Sequence changes in a 73-residue minibinder for a Chromatiales N-acetyltransferase

The target is UDP-4-amino-4,6-dideoxy-N-acetyl-beta-L-altrosamine N-acetyltransferase from Chromatiales; the sequence used may be one domain of it.

Target sequence: MPLEPLTESDLELILPWRNAPAVRRAMLSHHEISLDEHRAWFARLQHDPSRRWYLFQDDTGTAQGVVYFTDIDTEQGSAFWGFYARPEAPSGTGLRILFAALNLAFTELGLHKLNGEVLADNQRSLHLHQKVGFSEEGRFREQHHDGAHRIDIVRLGLLASEWPEQCERLRARIVQLDELKS

Starting minibinder sequence: PLTLEDYEDLLEELGDGSQANPELIRALEALLKQVKKFRKEVSKTETEKDLERIDKLIKEIEEEIEEMKREAS

Modelled complex:
Amino acid sequence: MPLEPLTESDLELILPWRNAPAVRRAMLSHHEISLDEHRAWFARLQHDPSRRWYLFQDDTGTAQGVVYFTDIDTEQGSAFWGFYARPEAPSGTGLRILFAALNLAFTELGLHKLNGEVLADNQRSLHLHQKVGFSEEGRFREQHHDGAHRIDIVRLGLLASEWPEQCERLRARIVQLDELKS
Amino acid sequence: PLTLEDYEDLLEELGDGSQANPELIRALEALLKQVKKFRKEVSKTETEKDLERIDKLIKEIEEEIEEMKREAS
């Protein structure tokens, strides 16, 4: 059970992860948020069927990340997605979170297409999307202003029809990583 | 069977967000052993360019292991 719906009691645990500089930037936010702000946001989330947030737990039951889907459009079968990991998460955690998230997206949520938007200077996220088979679909020049610089936003997409092959490949890769670490 | 690209991806994935620790060093040493075995197995069948790419990968893994051992000491 790697993904469980986020609960109010999780908010204090994940707050430091949300406030890490790289995560704030990826969420298109420049400021740290308080626990009160996080709780207010969560209360609004409960009334918004277009958004789903999940806590990721590894095989030992340890919370290691957060997965989210936004702009869920059940008529079109599409959504946007993202995730962030606990800063101290073990090597390979990002790949495990991504695998779990994409399985949820294409099986449990039944999406036809999953969209990502990534700041152009976030090479780690761009590489990760490409590694799992997302295709670049556009680049929005200078779309984001971070308070100091204008930055392009890269748009990526993955179709449900593309996921079965990538799923098999990524499952094998996770096994290979586990074997190296044992 | 694993390809050269698979081995390159494994190195990158092992290094993702990690700090030096004994488990990671052992994983890199295991990877190095596999890549060296792969190098021997394909020495007569792969192009010179691909052999150079494998040798570069071996060197990268060795350097990563050395750096991590230095941080631990």

The structures and binding effects described here are all computed, and none should be taken as an experimental finding.

The first candidate carries the change L2M, in the loop ahead of the binder's first helix. By the score it is level with the starting design, which remains the incumbent. Leu2 only grazes the target's Gln176, whereas Met2 rests against it. Both side chains are nonpolar and similar in size, which may be why the closer contact makes no visible difference at this edge of the interface.

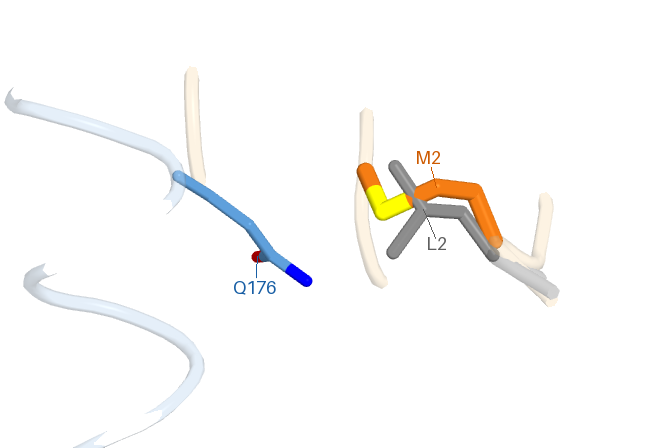
Close-up of L2M beside target Gln176, with the old side chain in gray, the new one in orange and the target's residues in blue. Dashes in these pictures mark polar contacts in a single prediction; the discussion ignores those that don't recur across predictions.

The next candidate carries D16W, in the loop between the binder's two helices. It is predicted to bind about as well as the incumbent, so the starting design stays in place. Asp16 forms a salt bridge with the target's Arg124. Trp16 gives that up and instead lies against target Gly94, Leu95, Leu98, Leu128 and Lys131, with a hydrogen bond between its backbone and that of Gly94. Elsewhere, binder Glu13 loses its salt bridge with target Lys131. A plausible reading is that the new nonpolar contact and the lost charge pairing roughly cancel.

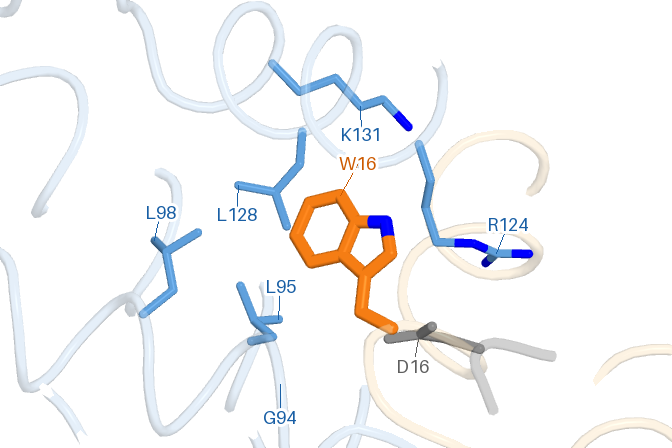
Close-up of D16W with target residues Gly94, Leu95, Leu98, Arg124, Leu128 and Lys131.

A30K comes next, on the binder's second helix. This candidate is superior by the score and becomes the incumbent. Ala30 is too short to do more than brush the target's Leu180. Lys30 lies along Leu180, and its side chain hydrogen-bonds to the backbone of target Ser182. The likely reason is reach: a long side chain with a nonpolar stem and a polar end can use both a leucine and an exposed backbone group, where alanine can use neither well.

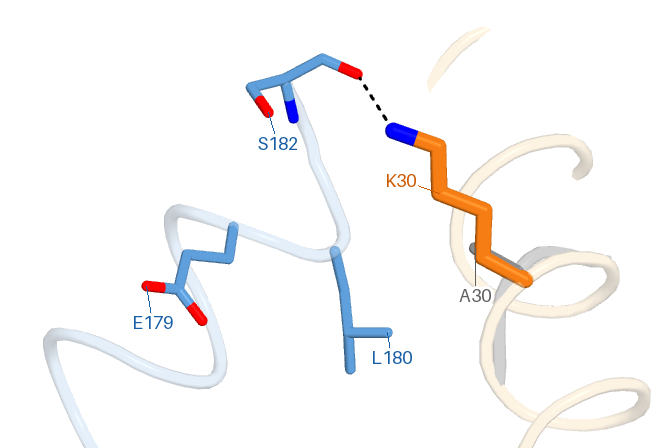
Close-up of A30K with target residues Glu179, Leu180 and Ser182.

Position 2 changes again in the following candidate, this time as L2F. It is expected to hurt binding, and the A30K design remains the incumbent. In that design Leu2 sits against target Gln176; Phe2 touches both Gln176 and Ala172. Several contacts elsewhere also appear, including a salt bridge between binder Asp6 and target Arg169, while the backbone of binder Leu14 loses its hydrogen bond to target Ser91. The gains on paper do not explain the poorer result. One possibility is that the bulkier ring shifts the helix slightly, at the expense of the Leu14 contact.

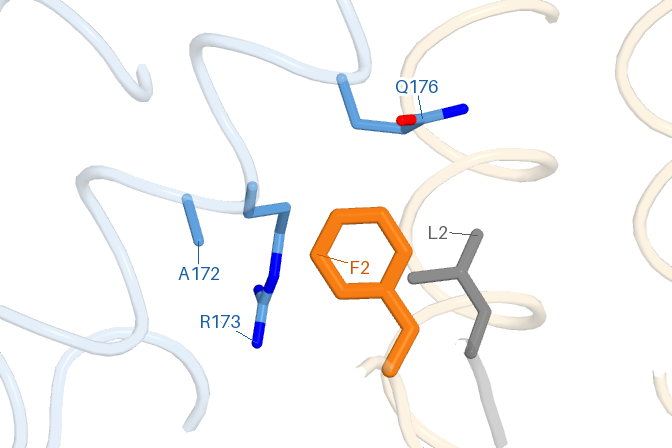
Close-up of L2F with target residues Ala172, Arg173 and Gln176.

The change D6E, on the binder's first helix, keeps the negative charge and lengthens the side chain. The candidate is inferior by the score, and the incumbent is unchanged. Asp6 forms a salt bridge with the target's Arg173, but Glu6 merely skims that arginine. Charge alone therefore seems not to be enough here; the shorter acid appears to suit the spacing better.

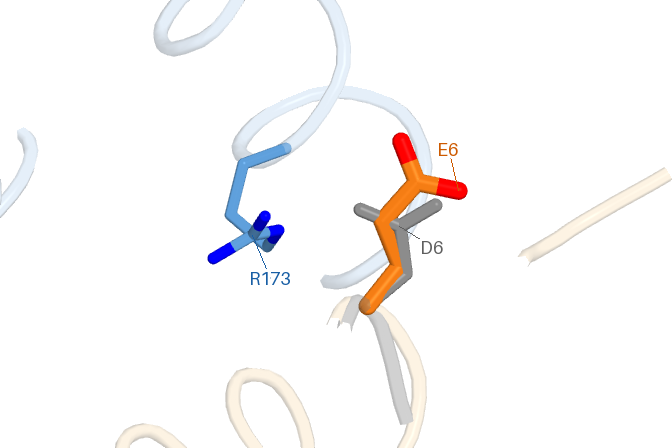
Close-up of D6E beside target Arg173.

Another candidate combines E12T on the first helix with A27L on the second. The pair is predicted to diminish binding severely, so the incumbent stands. Beforehand, Glu12 hydrogen-bonds to and rests against target His127 and forms a salt bridge with target Lys131, while Ala27 nestles against target Leu180 and Lys181. Afterwards the model does not settle on a reliable placement for either new residue, so their contacts cannot be read. Threonine cannot supply the lost negative charge, and leucine is bulkier than alanine, but the pair does not show which change does the damage.

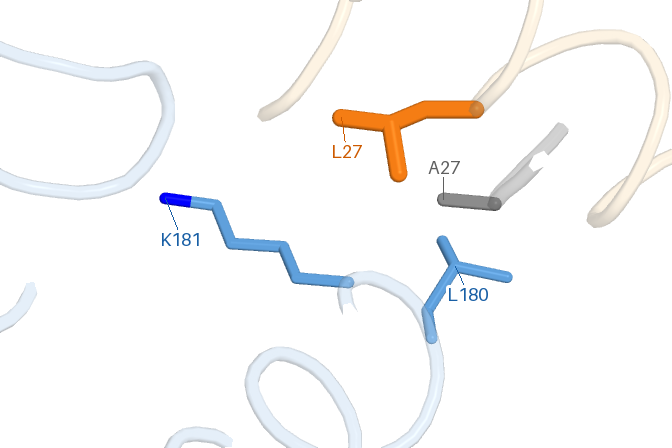
Close-up of A27L with target residues Leu180 and Lys181.

N21S lies in the loop between the helices. The candidate scores on a par with the incumbent, which is retained. Neither Asn21 nor Ser21 keeps a steady contact with the target. Small shifts occur elsewhere: binder Asp9 now touches target Lys131, and binder Glu12 no longer rests against target His127. Swapping one small polar residue for another away from the interface would be expected to matter little.

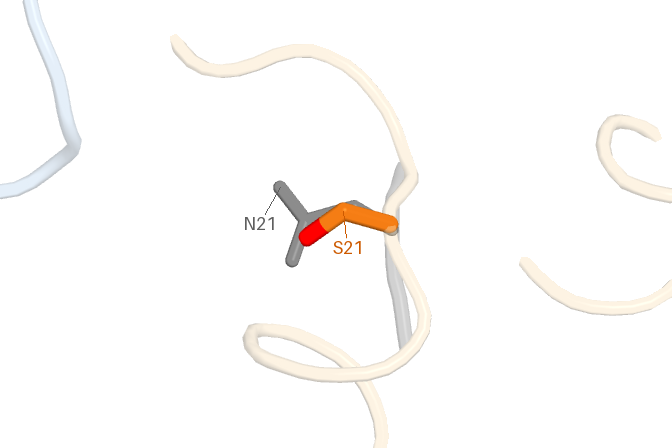
Close-up of N21S, with no target residue near enough to be drawn.

The candidate with E13W replaces an acid on the first helix with a large aromatic residue. It is predicted to boost binding and takes over as the incumbent, now carrying A30K and E13W. Glu13 forms a salt bridge with target Lys131, touches target Leu177 and hydrogen-bonds through its backbone to target Ser91. Trp13 gives up the charge pairing and the backbone bond but spreads across target Leu95, Leu98, Leu128, Lys131, Val132, Arg173 and Leu177. This part of the target is largely nonpolar, so a broad aromatic surface probably suits it better than a carboxylate. Binder Asp9 also gains a salt bridge with Lys131, which may make up for the one Glu13 loses.

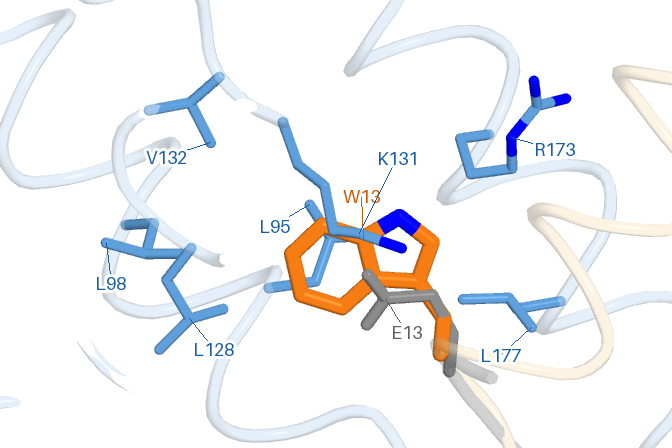
Close-up of E13W with target residues Leu95, Leu98, Leu128, Lys131, Val132, Arg173 and Leu177.

Two leucines change together in the next candidate: L10I on the first helix and L31I on the second. The combination is inferior by the score, leaving the incumbent as it is. Leu10 sits against target Arg173, Gln176, Leu177 and Leu180; Ile10 keeps Arg173 and Gln176 but loses both leucines. Residue 31 rests against Leu180 with either side chain. The visible loss is thus at position 10, where isoleucine's different branching may fit less well, though the pair cannot settle how much each change contributes.

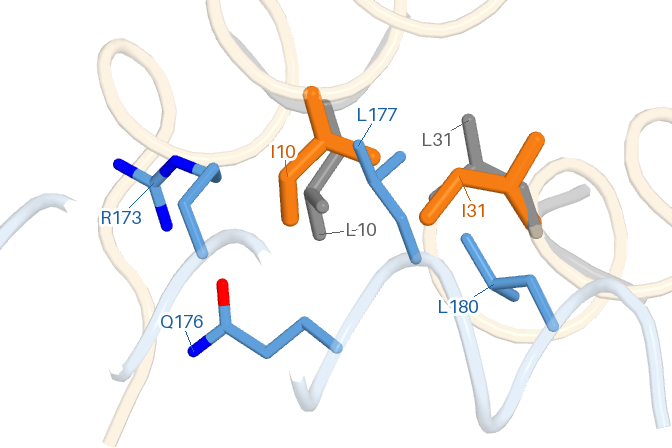
Close-up of L10I and L31I with target residues Arg173, Gln176, Leu177 and Leu180.

S18Q, in the loop between the helices, gives a candidate that is neither better nor worse by the score, and the incumbent holds. Ser18 touches target Ser91 and hydrogen-bonds to it. Gln18 still touches Ser91, and its longer side chain hydrogen-bonds to the backbone of target Ala89 and Ser91. One polar contact seems to have been traded for similar ones, with no predicted net benefit.

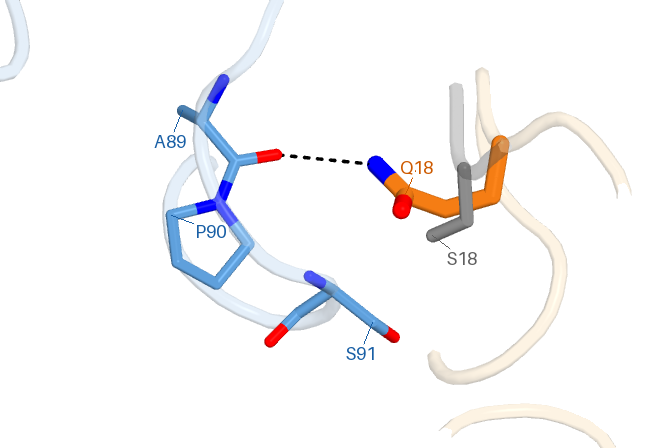
Close-up of S18Q with target residues Ala89, Pro90 and Ser91.

The candidate with D9A removes an acid from the first helix. It is expected to hurt binding badly, and the incumbent keeps its place. Asp9 forms salt bridges with target Lys131 and Arg173; Ala9 retains only a contact with Arg173. Binder Glu12 also loses its salt bridge with Lys131, and binder Asp6 no longer rests against Arg173. The likely cause is the missing negative charge between two positively charged target residues.

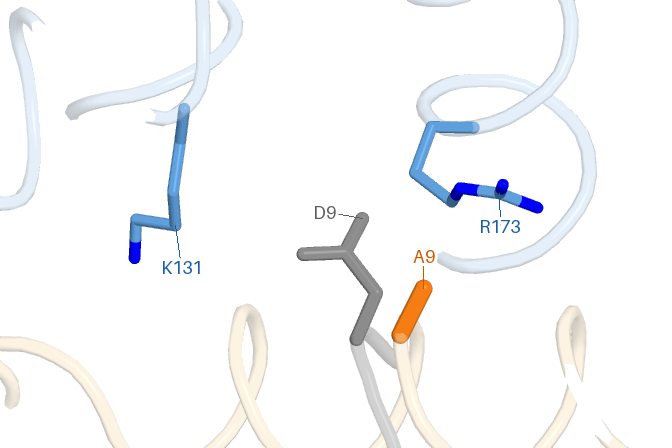
Close-up of D9A with target residues Lys131 and Arg173.

Position 10 is altered once more, by L10V alone. The candidate is predicted to bind far less well than the incumbent, which carries on unchanged. Val10 keeps its contact with target Arg173 but loses Gln176, Leu177 and Leu180. Binder Lys30 also loses its side-chain hydrogen bond to the backbone of target Glu179. Valine is shorter than leucine, so it probably cannot fill the same nonpolar space.

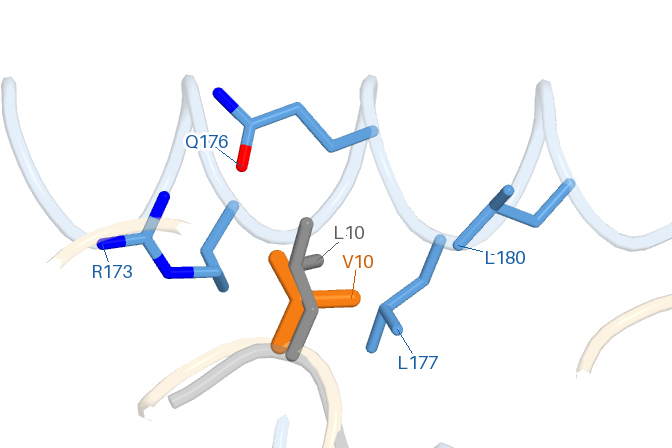
Close-up of L10V with target residues Arg173, Gln176, Leu177 and Leu180.

W13F keeps an aromatic residue at position 13 but makes it smaller. The candidate falls far behind the incumbent by the score, so Trp13 stays. Phe13 still meets target Leu95, Leu128, Arg173 and Leu177, but no longer reaches Leu98, Lys131 or Val132. Aromatic character by itself appears insufficient; the larger surface of tryptophan seems to matter.

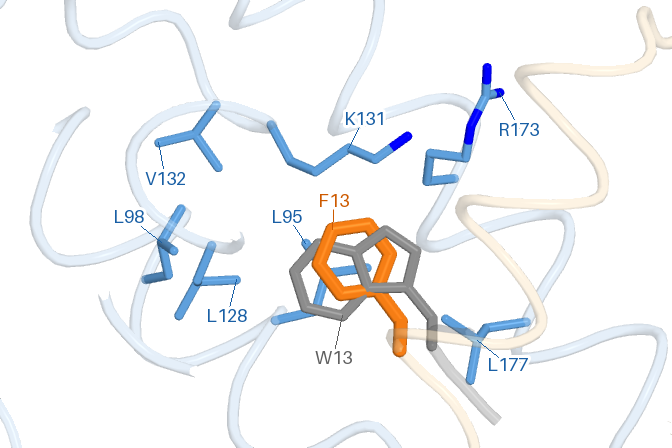
Close-up of W13F with target residues Leu95, Leu98, Leu128, Lys131, Val132, Arg173 and Leu177.

A further candidate pairs E12D on the first helix with S18A in the loop. Together they are predicted to boost binding, and this design becomes the incumbent. Asp12 preserves the hydrogen bond to target His127 and the salt bridge with target Lys131, and now also lies against both residues. Ala18 loses the hydrogen bond to target Ser91 and only skirts it. The closer contacts at position 12 offer a reasonable explanation, with the shorter acid perhaps sitting more snugly, but neither change is tested alone, so the credit cannot be divided.

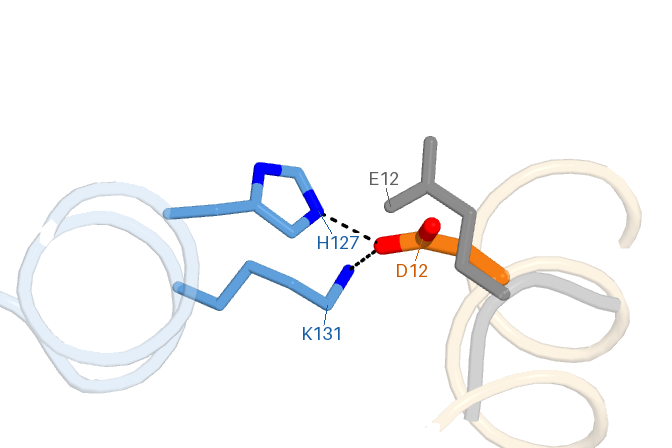
Close-up of E12D with target residues His127 and Lys131.

The candidate with L4V on the first helix and E29Q on the second is predicted to be no different from the incumbent, which is kept. None of the residues involved, old or new, holds a steady contact with the target. Both changes are modest in size and sit away from the interface, which fits the flat result.

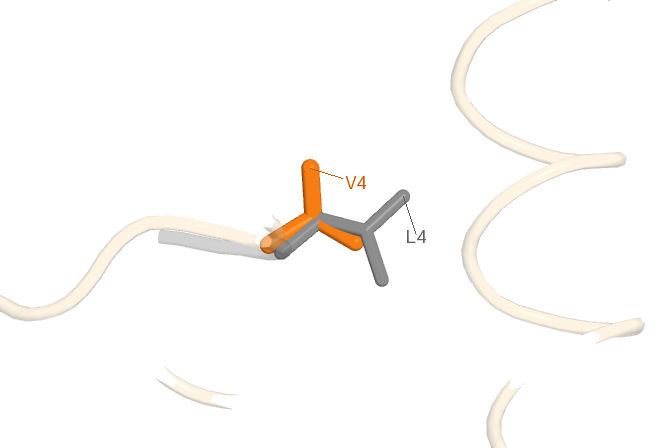
Close-up of L4V, with no target residue near enough to be drawn.

The overall best design is therefore the incumbent with A30K, E13W, E12D and S18A, and it is predicted to be far superior to the starting design.

Final minibinder sequence: PLTLEDYEDLLDWLGDGAQANPELIRALEKLLKQVKKFRKEVSKTETEKDLERIDKLIKEIEEEIEEMKREAS

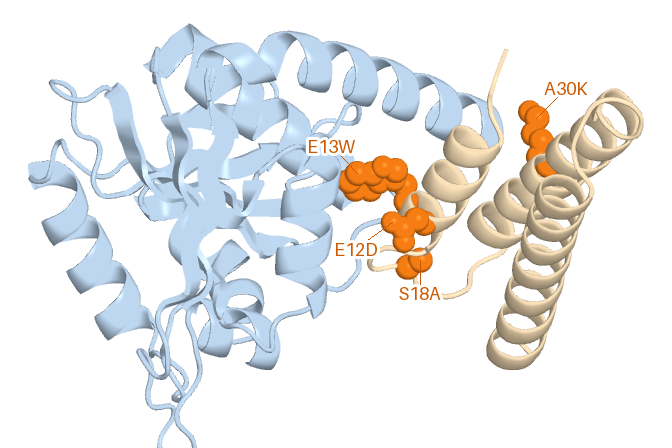
The whole final complex, with the target in pale blue, the binder in pale orange and the side chains that differ from the start shown as orange spheres.

Taken together, the predictions favor a binder whose first helix combines well-placed acids with nonpolar bulk. Asp6 and Asp9 face target Arg173, and Asp9 also pairs with Lys131. The charge at position 9 appears essential, and position 6 favors aspartate over the longer glutamate. An acid at position 12 can serve both His127 and Lys131; aspartate looks promising there, although its benefit is not separated from that of S18A.

Between these charges, the target's nonpolar surface favors tryptophan at position 13, with both glutamate and phenylalanine predicted to be weaker. Leucine suits position 10, where valine is strongly disfavored and isoleucine looks doubtful, having been tested only alongside L31I. On the second helix, a long side chain with a polar end, such as Lys30, is favored beside Leu180 and the nearby backbone. Ala27 and Leu31 complete the contact with Leu180, but their own requirements remain unresolved.

The loop positions are more forgiving: methionine at position 2, tryptophan at 16 and glutamine at 18 all leave the prediction about level, though phenylalanine at position 2 is best avoided. For this target, the predictions advise against removing acids that face Lys131 and Arg173, or trimming the large nonpolar side chains beside its leucines.